# Antibody substitutions against a winged helix DNA-binding protein

One arginine, set in a loop crowded with charged residues, meets both chains of the starting antibody Fv. It belongs to the target, a winged helix DNA-binding protein from Actinomycetes.

Target sequence: MDDKLEVAMKEAVSAVPAQPESVDWLTFARDRRDDGNTTMFMAMRSVMRLQQHMTSVLERELKEHFEMNLTDFLMLKTLQMSDDGTRLLSRVAWHLLVHATTVTIATDRLEVRGLLYRHAHPRDRRARCVTITEEGRAVVDSATEKLGGCGFGMPGLDAGTARTLVELLAPVRRTAGDLDRSH

Starting design: VH: EVQLVESGGGLVQPGRSLRLSCTASGFNFRYYRMSWVRQAPGKGLEWVAEISLLVDGAHTEYAESVKGRFTISRDDSKSIVYLQMNSLRTEDTALYYCTRVEEHESYRSGLAYYYMDVWGKGTTVTVSS VL: DIQMTQSPSSVSASVGDRVTITCRASQSISTYLNWYQQKPGKAPKLLIYAASSLQSGVPSRFSGSGSGTDFTLTISSLQPEDFASYFCQQDSEGTYTFGGGTKVEME

Co-folded model of the target and the binder:
């Protein structure tokens, strides 16, 4: 058992001990089994810490090599993954789960660089569409390759385990309303 | 739990102004278009105005019958949509409903469907001399 | 503007009857057509969107069909709570137009 993990779990549960030891979160939760709150806390902690590590790696690589942040990349990637490179701006904002100001600033920044453009929806001027450009696709392709080389900030995670992780998280995200917008 | 509550209706003389408010709760207001629909006594439904999301530029559209006289606006920090009604006429007499407009996007071509999935109880505006 | 013509303006029917309401657009609106129910003294309630998609919580006896200019709302077996007014509404061109309504009344 890794002593660093045992100390981390001990610190997550209590601030009282003078000399923390490494705590394996899975072993800690298993051994304590006195209620579900400890296990749920450790699961939340693991996701938070992994997210922080991933963000740190991804932001550094994107800034260093592409002069963009994670929001910029995710916006372009979302467009690239659509059938015709076009999405409603409202749906992009909803999928990114960020404040409207953040989406507007990212859209402005990417448009100035010629990586996407805004345009009116052909049927409804109150709707805005964003379309990725060929230069935007090239940047996203290069960025995806670069980030793939570092495992998207998740070193040691193979494709099969990644698929399992997606499957494990999907019910929680759906219950939270993260996968489907109402209905 | 999802609610829209209109207020500000009343009796006014022709040519005067009135402002309606609609307070939303139970959902993330900033991701929805908001619309006003009115119904004159014993008559059908008439769409009045709509405002889009702030991220879309908060663009507005109006029925021809109210264009130039009515102004729709929203305050996302308070979850309120407003309808400013100027130069009121007797034919503006109606029950005014606030509506939430849901968006369904077809993933194949950016097609969008819009429909009013939540309605308030309405507030009555009577324009009479 | 796109004009929506509903027919009939009213229909008398009995519980258990099949009721059909039609809505015609002045120009093609593809499937951009919604149906609403309004009971006396109440706000409208969405039944169907995108011509044929049933809103959550709406009984399966309600169905919508059509595309282009001609649309139909069908109640397969009328229930006591279905006596109400019904409105179609287009969402094709960034403005909305309601039909004149159809009142479904007893007998």
């Amino acid at each position: 058992m890794d002593d660093k993990l045992e100390v981390a779990m001990k610190e997550a549960v209590s601030a009282v001990p003078a000399q923390p030891e490494s705590v394996d979160w899975l072993t800690f939760a298993r051994d304590r089994r006195d209620d579900g709150n400890t296990t749920m806390f450790m699961a939340m902690r693991s996701v938070m810490r992994l997210q922080q590590h991933m963000t740190s790696v991804l932001e550094r690589e994107l800034k260093e090599h592409f002069e963009m942040n994670l929001t910029d990349f995710l916006m372009l990637k979302t467009l690239q993954m659509s059938d015709d490179g076009t999405r409603l701006l409202s749906r992009v904002a909803w999928h990114l789960l960020v404040h409207a100001t953040t989406v507007t600033i990212a859209t402005d920044r990417l448009e100035v660089r010629g990586l996407l453009y805004r345009h009116a929806h052909p049927r409804d001027r109150r709707a805005r569409c964003v379309t990725i450009t060929e230069e935007g696709r090239a940047v996203v392709d290069s960025a995806t390759e670069k980030l793939g080389g570092c495992g998207f900030g998740m070193p040691g995670l193979d494709a099969g385990t990644a698929r399992t992780l997606v499957e494990l998280l999907a019910p929680v995200r759906r219950t939270a309303g993260d996968l489907d917008r109402s209905h | 739990e999802v609610q829209l509550v209109e207020s500000g209706g009343g009796l006014v003389q022709p040519g005067r102004s009135l402002r309606l408010s609609c307070t939303a709760s139970g959902f993330n207001f900033r991701y929805y278009r908001m619309s006003w629909v009115r119904q004159a006594p014993g008559k059908g439904l008439e769409w009045v105005a709509e405002i889009s999301l702030l991220v879309d530029g908060a663009h507005t559209e109006y029925a021809e019958s109210v264009k130039g006289r009515f102004t729709i606006s929203r305050d996302d920090s308070k979850s309120i949509v407003y309808l400013q009604m100027n130069s009121l006429r007797t034919e503006d007499t109606a029950l005014y409903y606030c509506t939430r407009v849901e968006e369904h996007e077809s993933y194949r071509s950016g097609l969008a469907y819009y429909y009013m999935d939540v309605w308030g109880k309405g507030t009555t505006v009577t324009v009479s001399s | 503007d796109i004009q929506m013509t509903q027919s009939p303006s009213s229909v008398s029917a009995s519980v258990g009857d099949r009721v059909t309401i039609t809505c015609r657009a002045s120009q093609s609106i593809s499937t951009y057509l919604n149906w609403y129910q309004q009971k006396p003294g109440k706000a409208p309630k969405l039944l169907i969107y995108a011509a044929s998609s049933l809103q959550s919580g709406v009984p399966s006896r309600f169905s919508g069909s059509g595309s282009g200019t001609d649309f139909t709302l069908t109640i397969s077996s009328l229930q006591p709570e279905d006596f109400a007014s019904y409105f179609c509404q287009q969402d094709s061109e960034g403005t909305y137009t309601f039909g004149g309504g159809t009142k479904v009344e007893m007998e």

All structures and binding effects here are computed rather than measured. Residues are numbered sequentially along each chain, not by an antibody convention. Each candidate is built on, and compared with, the best design so far, called the working design.

## 1. Heavy-chain S52W and V55T

Problem: What happens when CDR-H2 takes both S52W and V55T?

Solution: Predicted affinity falls, and the starting design stays. Heavy-chain S52 rests against target R126, while heavy-chain V55 sits among the target's hydrophobic L89, A93, A100 and V103. The candidate cannot be placed reliably. Tryptophan may crowd the arginine, or threonine's hydroxyl may suit the nonpolar patch poorly, but neither substitution is tested alone.

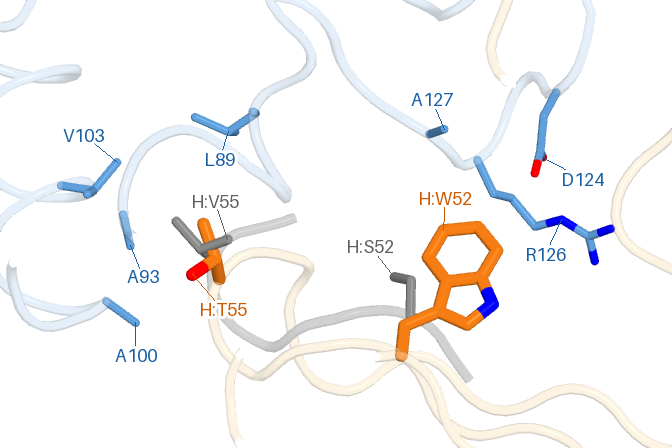
Heavy-chain S52W and V55T, with old side chains in gray, new ones in orange and target residues, including L89, A93, V103 and R126, in blue. These views use one predicted model apiece and draw its polar contacts as dashes; the text goes by what most predictions agree on, which may be fewer bonds.

## 2. Heavy-chain E50T and light-chain Y32Q

Problem: How does E50T in CDR-H2 fare alongside Y32Q in CDR-L1?

Solution: The pair underperforms in silico and is dropped. Heavy-chain E50 forms a salt bridge with target R126, and light-chain Y32 lies against target R123 and hydrogen-bonds to it. The new contacts are uncertain, so losing the charge, the ring or both could be responsible.

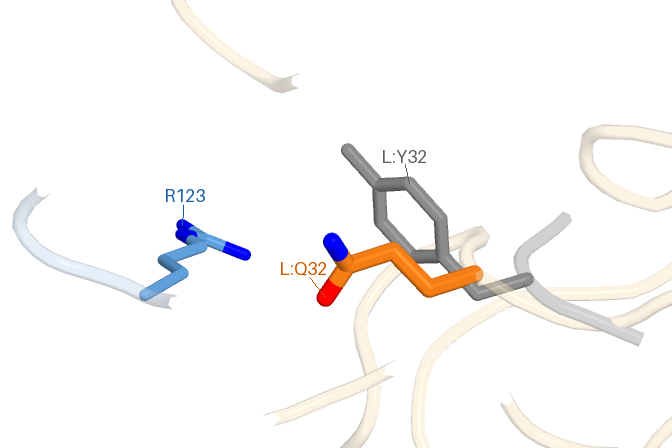
Light-chain Y32Q beside target R123.

## 3. Heavy-chain Y31F and light-chain G94K

Problem: What follows from combining Y31F in CDR-H1 with G94K in CDR-L3?

Solution: Predicted affinity rises, and both substitutions enter the working design. Heavy-chain F31 gives up tyrosine's hydrogen bond to the backbone of target V98, but keeps its contacts with A93, W94 and R181 and adds L97. A wholly nonpolar ring may suit this surface better.

Light-chain K94 retains the backbone hydrogen bond to target R126 and now leans against target R125, bringing like charges close. Elsewhere, heavy-chain E103 gains a salt bridge with target R91. This candidate alone cannot apportion the credit.

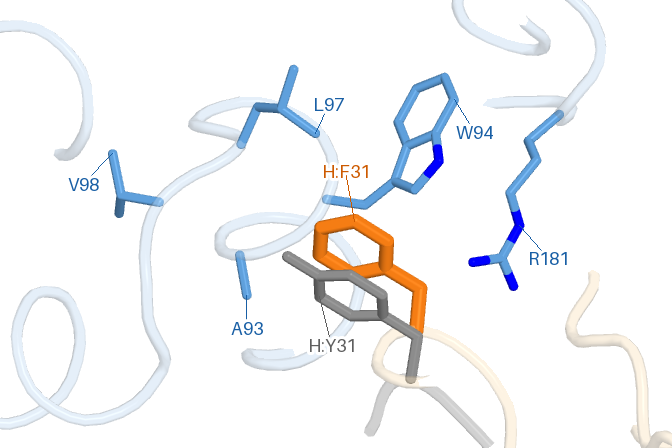
Heavy-chain Y31F with target A93, W94, L97, V98 and R181.

## 4. Heavy-chain E50D

Problem: Does shortening a CDR-H2 acid through E50D matter?

Solution: The substitution is predicted to be tolerated, with essentially no change, so the working design keeps glutamate. Aspartate preserves the salt bridge with target R126 and also packs against it. Charge may matter more than length here, which would fit candidate 2 as well.

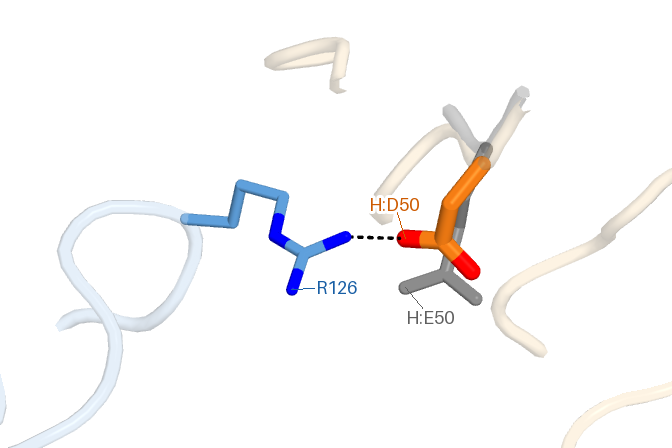
Heavy-chain E50D next to target R126.

## 5. Heavy-chain E102Q

Problem: What does E102Q, an amide in place of an acid, do in CDR-H3?

Solution: It is predicted to impair binding and is not kept. Glutamate forms a salt bridge with target R181, whereas glutamine finds no lasting contact. Heavy-chain F31 and Y32 also lose their contacts with R181, suggesting that the acid holds this arginine in place for CDR-H1.

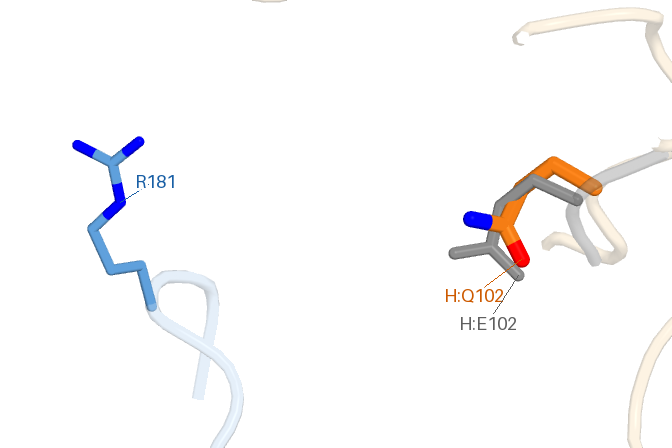
Heavy-chain E102Q with target R181.

## 6. Heavy-chain R33K and light-chain T95Y

Problem: How does the design respond to R33K in CDR-H1 plus T95Y in CDR-L3?

Solution: Predicted affinity falls sharply, and neither is retained. Heavy-chain R33 forms a salt bridge with target D124 and lies against target R126, which light-chain T95 only grazes. No dependable arrangement emerges for the candidate. Lysine may lack the geometry of arginine's flat guanidinium group, or tyrosine may crowd the loop.

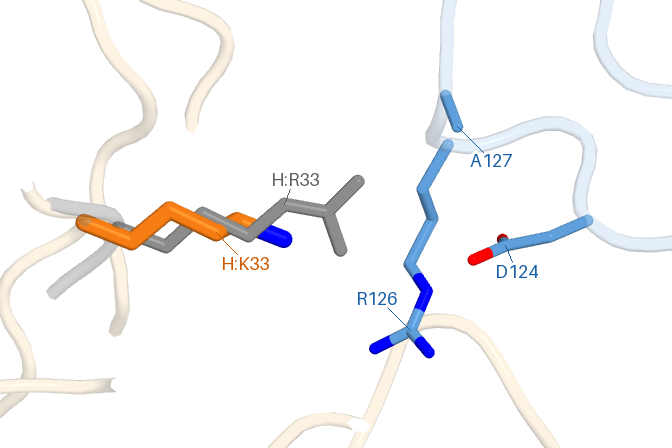
Heavy-chain R33K with target D124, R126 and A127.

## 7. Heavy-chain L53F

Problem: What is the effect of an aromatic ring in CDR-H2, introduced by L53F?

Solution: It is predicted to be severely damaging, so leucine stays. Leucine packs against S90 in a target helix, while phenylalanine's position is unresolved. That modest contact hardly explains so large a loss, though a rigid ring may not fit.

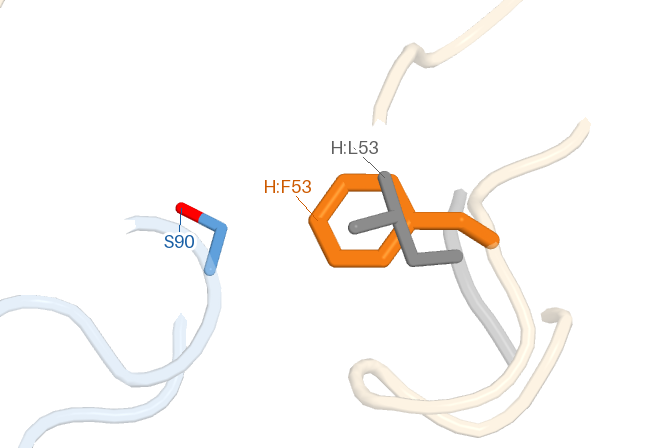
Heavy-chain L53F beside target S90.

## 8. Heavy-chain R30Q and E105G

Problem: What results from R30Q in CDR-H1 together with E105G in CDR-H3?

Solution: The candidate underperforms by a wide margin in silico and is set aside. Heavy-chain R30 merely brushes target L97 and V98. Heavy-chain E105 forms a salt bridge with target R87, hydrogen-bonds to the L88 backbone, and packs against both residues and R91. Removing that side chain is the likelier cause, but the substitutions come together and the new binding mode is uncertain.

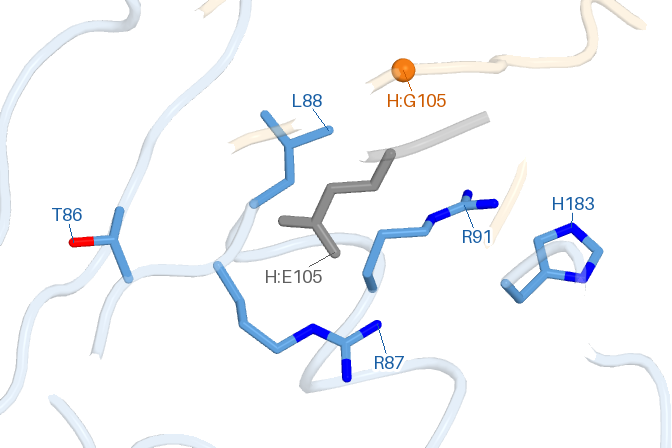
Heavy-chain E105G with target residues including R87, L88 and R91.

## 9. Heavy-chain E105K

Problem: What if E105K reverses the charge at that CDR-H3 position?

Solution: Predicted affinity falls steeply, and glutamate remains. There is no trustworthy model of the new contacts, but lysine cannot replace the salt bridge to target R87 and is probably repelled by R87 and R91.

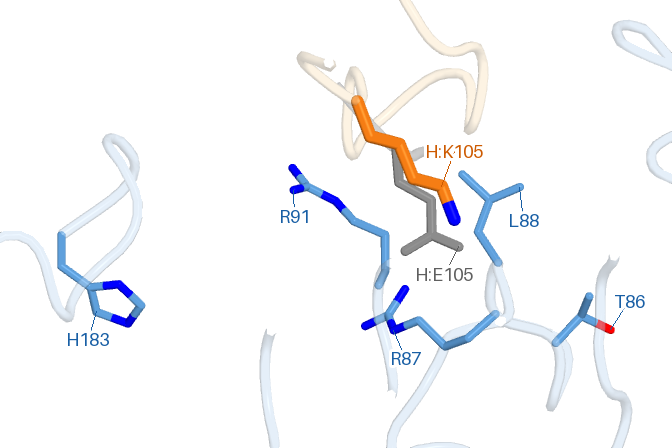
Heavy-chain E105K near target R87, L88 and R91.

## 10. Heavy-chain E105N

Problem: How does the neutral, polar substitution E105N compare with the working design?

Solution: It is predicted to impair binding greatly and is discarded. Its placement is uncertain, but asparagine lacks the charge to pair with target R87 and may be too short to reach the L88 backbone. Together with the glycine and lysine results, this suggests a need for negative charge, perhaps with glutamate's reach.

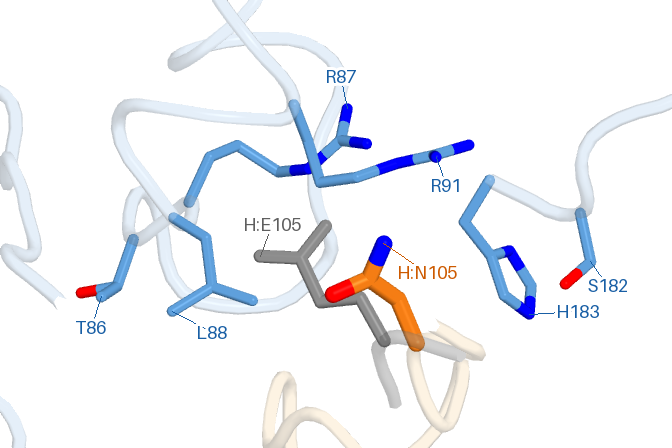
Heavy-chain E105N, overlaid on the working design's pose, with target R87, L88 and R91.

## 11. Heavy-chain E102P

Problem: What happens when E102P puts proline into CDR-H3?

Solution: Predicted affinity falls, leaving the working design unchanged. Proline makes no stable target contact, and the salt bridge to target R181 disappears along with that arginine's contacts to heavy-chain F31 and Y32. Heavy-chain E103 shifts its packing from target L88 to S90, heavy-chain V55 also meets S90, and heavy-chain E50 nears the like-charged target D124. Since glutamine also releases R181, the missing charge is the simplest shared explanation.

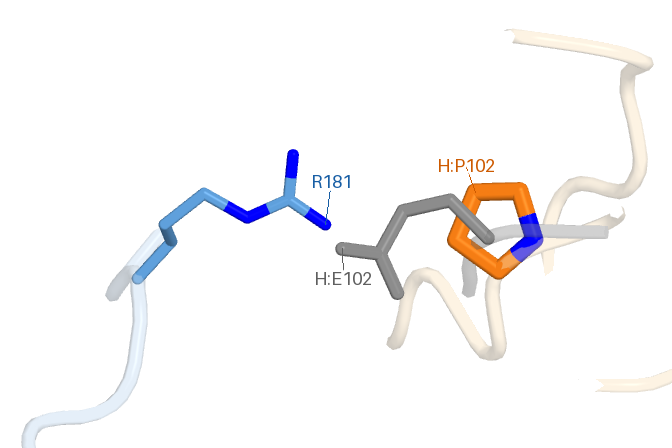
Heavy-chain E102P with target R181.

## 12. Heavy-chain F31H and Y107R

Problem: How do F31H in CDR-H1 and Y107R in CDR-H3 perform together?

Solution: The combination is predicted to be damaging and is not carried forward. Heavy-chain F31 lies against target A93, W94 and L97, and heavy-chain Y107 against target D83. Neither replacement can be positioned with confidence. Histidine may be too polar for the hydrophobic patch, although this pair alone cannot show it.

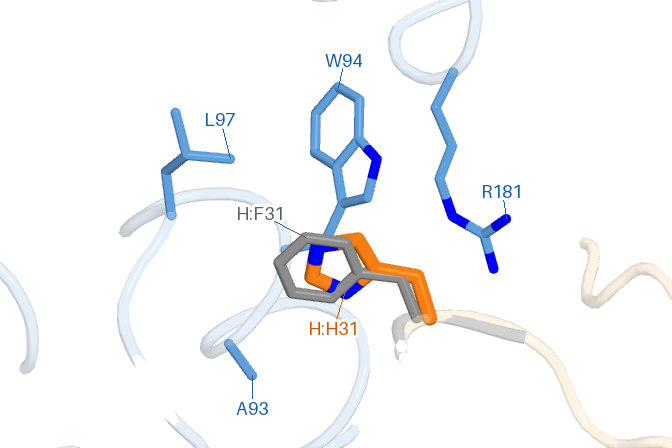
Heavy-chain F31H with target A93, W94, L97 and R181.

## 13. Heavy-chain Y107R

Problem: What does Y107R do on its own?

Solution: It is predicted to improve binding and joins the working design. Where tyrosine only rests against target D83, arginine forms a salt bridge, the probable source of the gain. Heavy-chain R33 also acquires a hydrogen bond to the backbone of target R126. The result points to F31H as the liability in candidate 12.

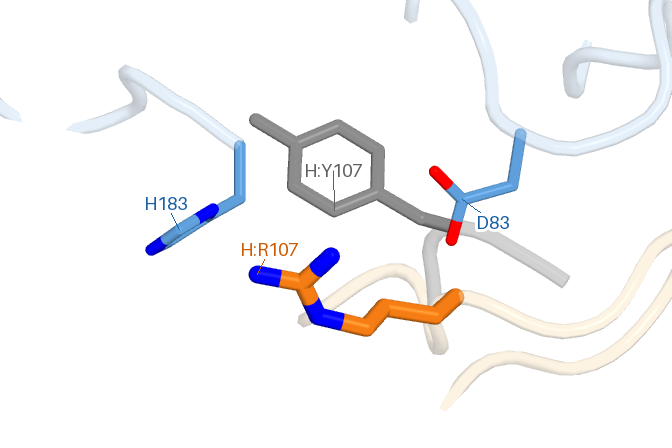
Heavy-chain Y107R with target D83 and H183.

## 14. Heavy-chain Y114E

Problem: What comes of trading a CDR-H3 ring for an acid with Y114E?

Solution: Predicted affinity falls a long way, so tyrosine is kept. It makes only glancing contact with target L88 and A127, and the candidate has no reliable bound structure, so contacts do not explain the loss. The ring might support the shape of CDR-H3.

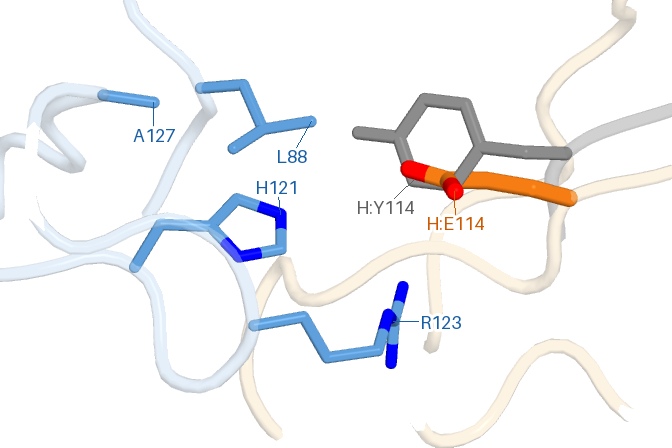
Heavy-chain Y114E with target L88, H121, R123 and A127.

## 15. Light-chain K94G

Problem: What happens when K94G returns CDR-L3 to its starting sequence?

Solution: The candidate outperforms the working design in silico and replaces it. Both residues make the backbone hydrogen bond to target R126, and heavy-chain R33 loses its recently added hydrogen bond, so contacts offer no clear reason. Removing a positive charge beside an arginine-rich loop may help. The result also suggests that heavy-chain Y31F drives the gain in candidate 3.

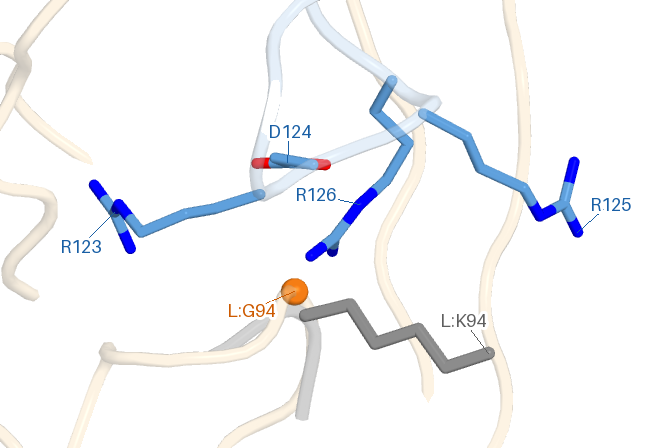
Light-chain K94G with target R123, D124, R125 and R126.

## What this target wants from a binder

Candidate 15 is the best design overall and far outperforms the start in silico, with a confidently modelled interface. It differs from the start only by heavy-chain Y31F and Y107R.

Final design: VH: EVQLVESGGGLVQPGRSLRLSCTASGFNFRFYRMSWVRQAPGKGLEWVAEISLLVDGAHTEYAESVKGRFTISRDDSKSIVYLQMNSLRTEDTALYYCTRVEEHESRRSGLAYYYMDVWGKGTTVTVSS VL: DIQMTQSPSSVSASVGDRVTITCRASQSISTYLNWYQQKPGKAPKLLIYAASSLQSGVPSRFSGSGSGTDFTLTISSLQPEDFASYFCQQDSEGTYTFGGGTKVEME

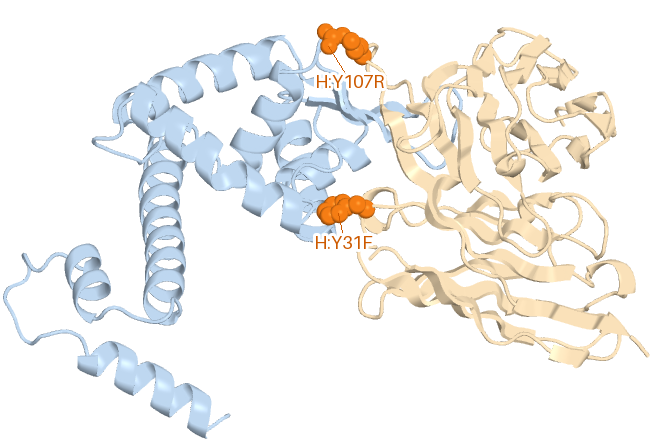
The final complex, with the target in pale blue, the antibody in pale orange and the side chains from heavy-chain Y31F and Y107R as orange spheres.

The predictions favor matched charges. Heavy-chain E105 and E102 pair with target R87 and R181, and either acid at heavy-chain position 50 serves target R126. Heavy-chain R107 and R33 meet the target's acidic D83 and D124.

On the target's hydrophobic surface, they favor phenylalanine at heavy-chain position 31 and valine at 55, with leucine at 53 against target S90. Along the charged loop, they favor light-chain Y32 and G94 and a small heavy-chain S52. Support for heavy-chain R33, S52 and V55 and light-chain Y32 rests on contacts and paired substitutions only.

The predictions argue against removing the acid at heavy-chain 102 or 105, or placing histidine at 31, phenylalanine at 53 or glutamate at 114 of that chain. They also disfavor lysine at light-chain 94, beside the target's arginines.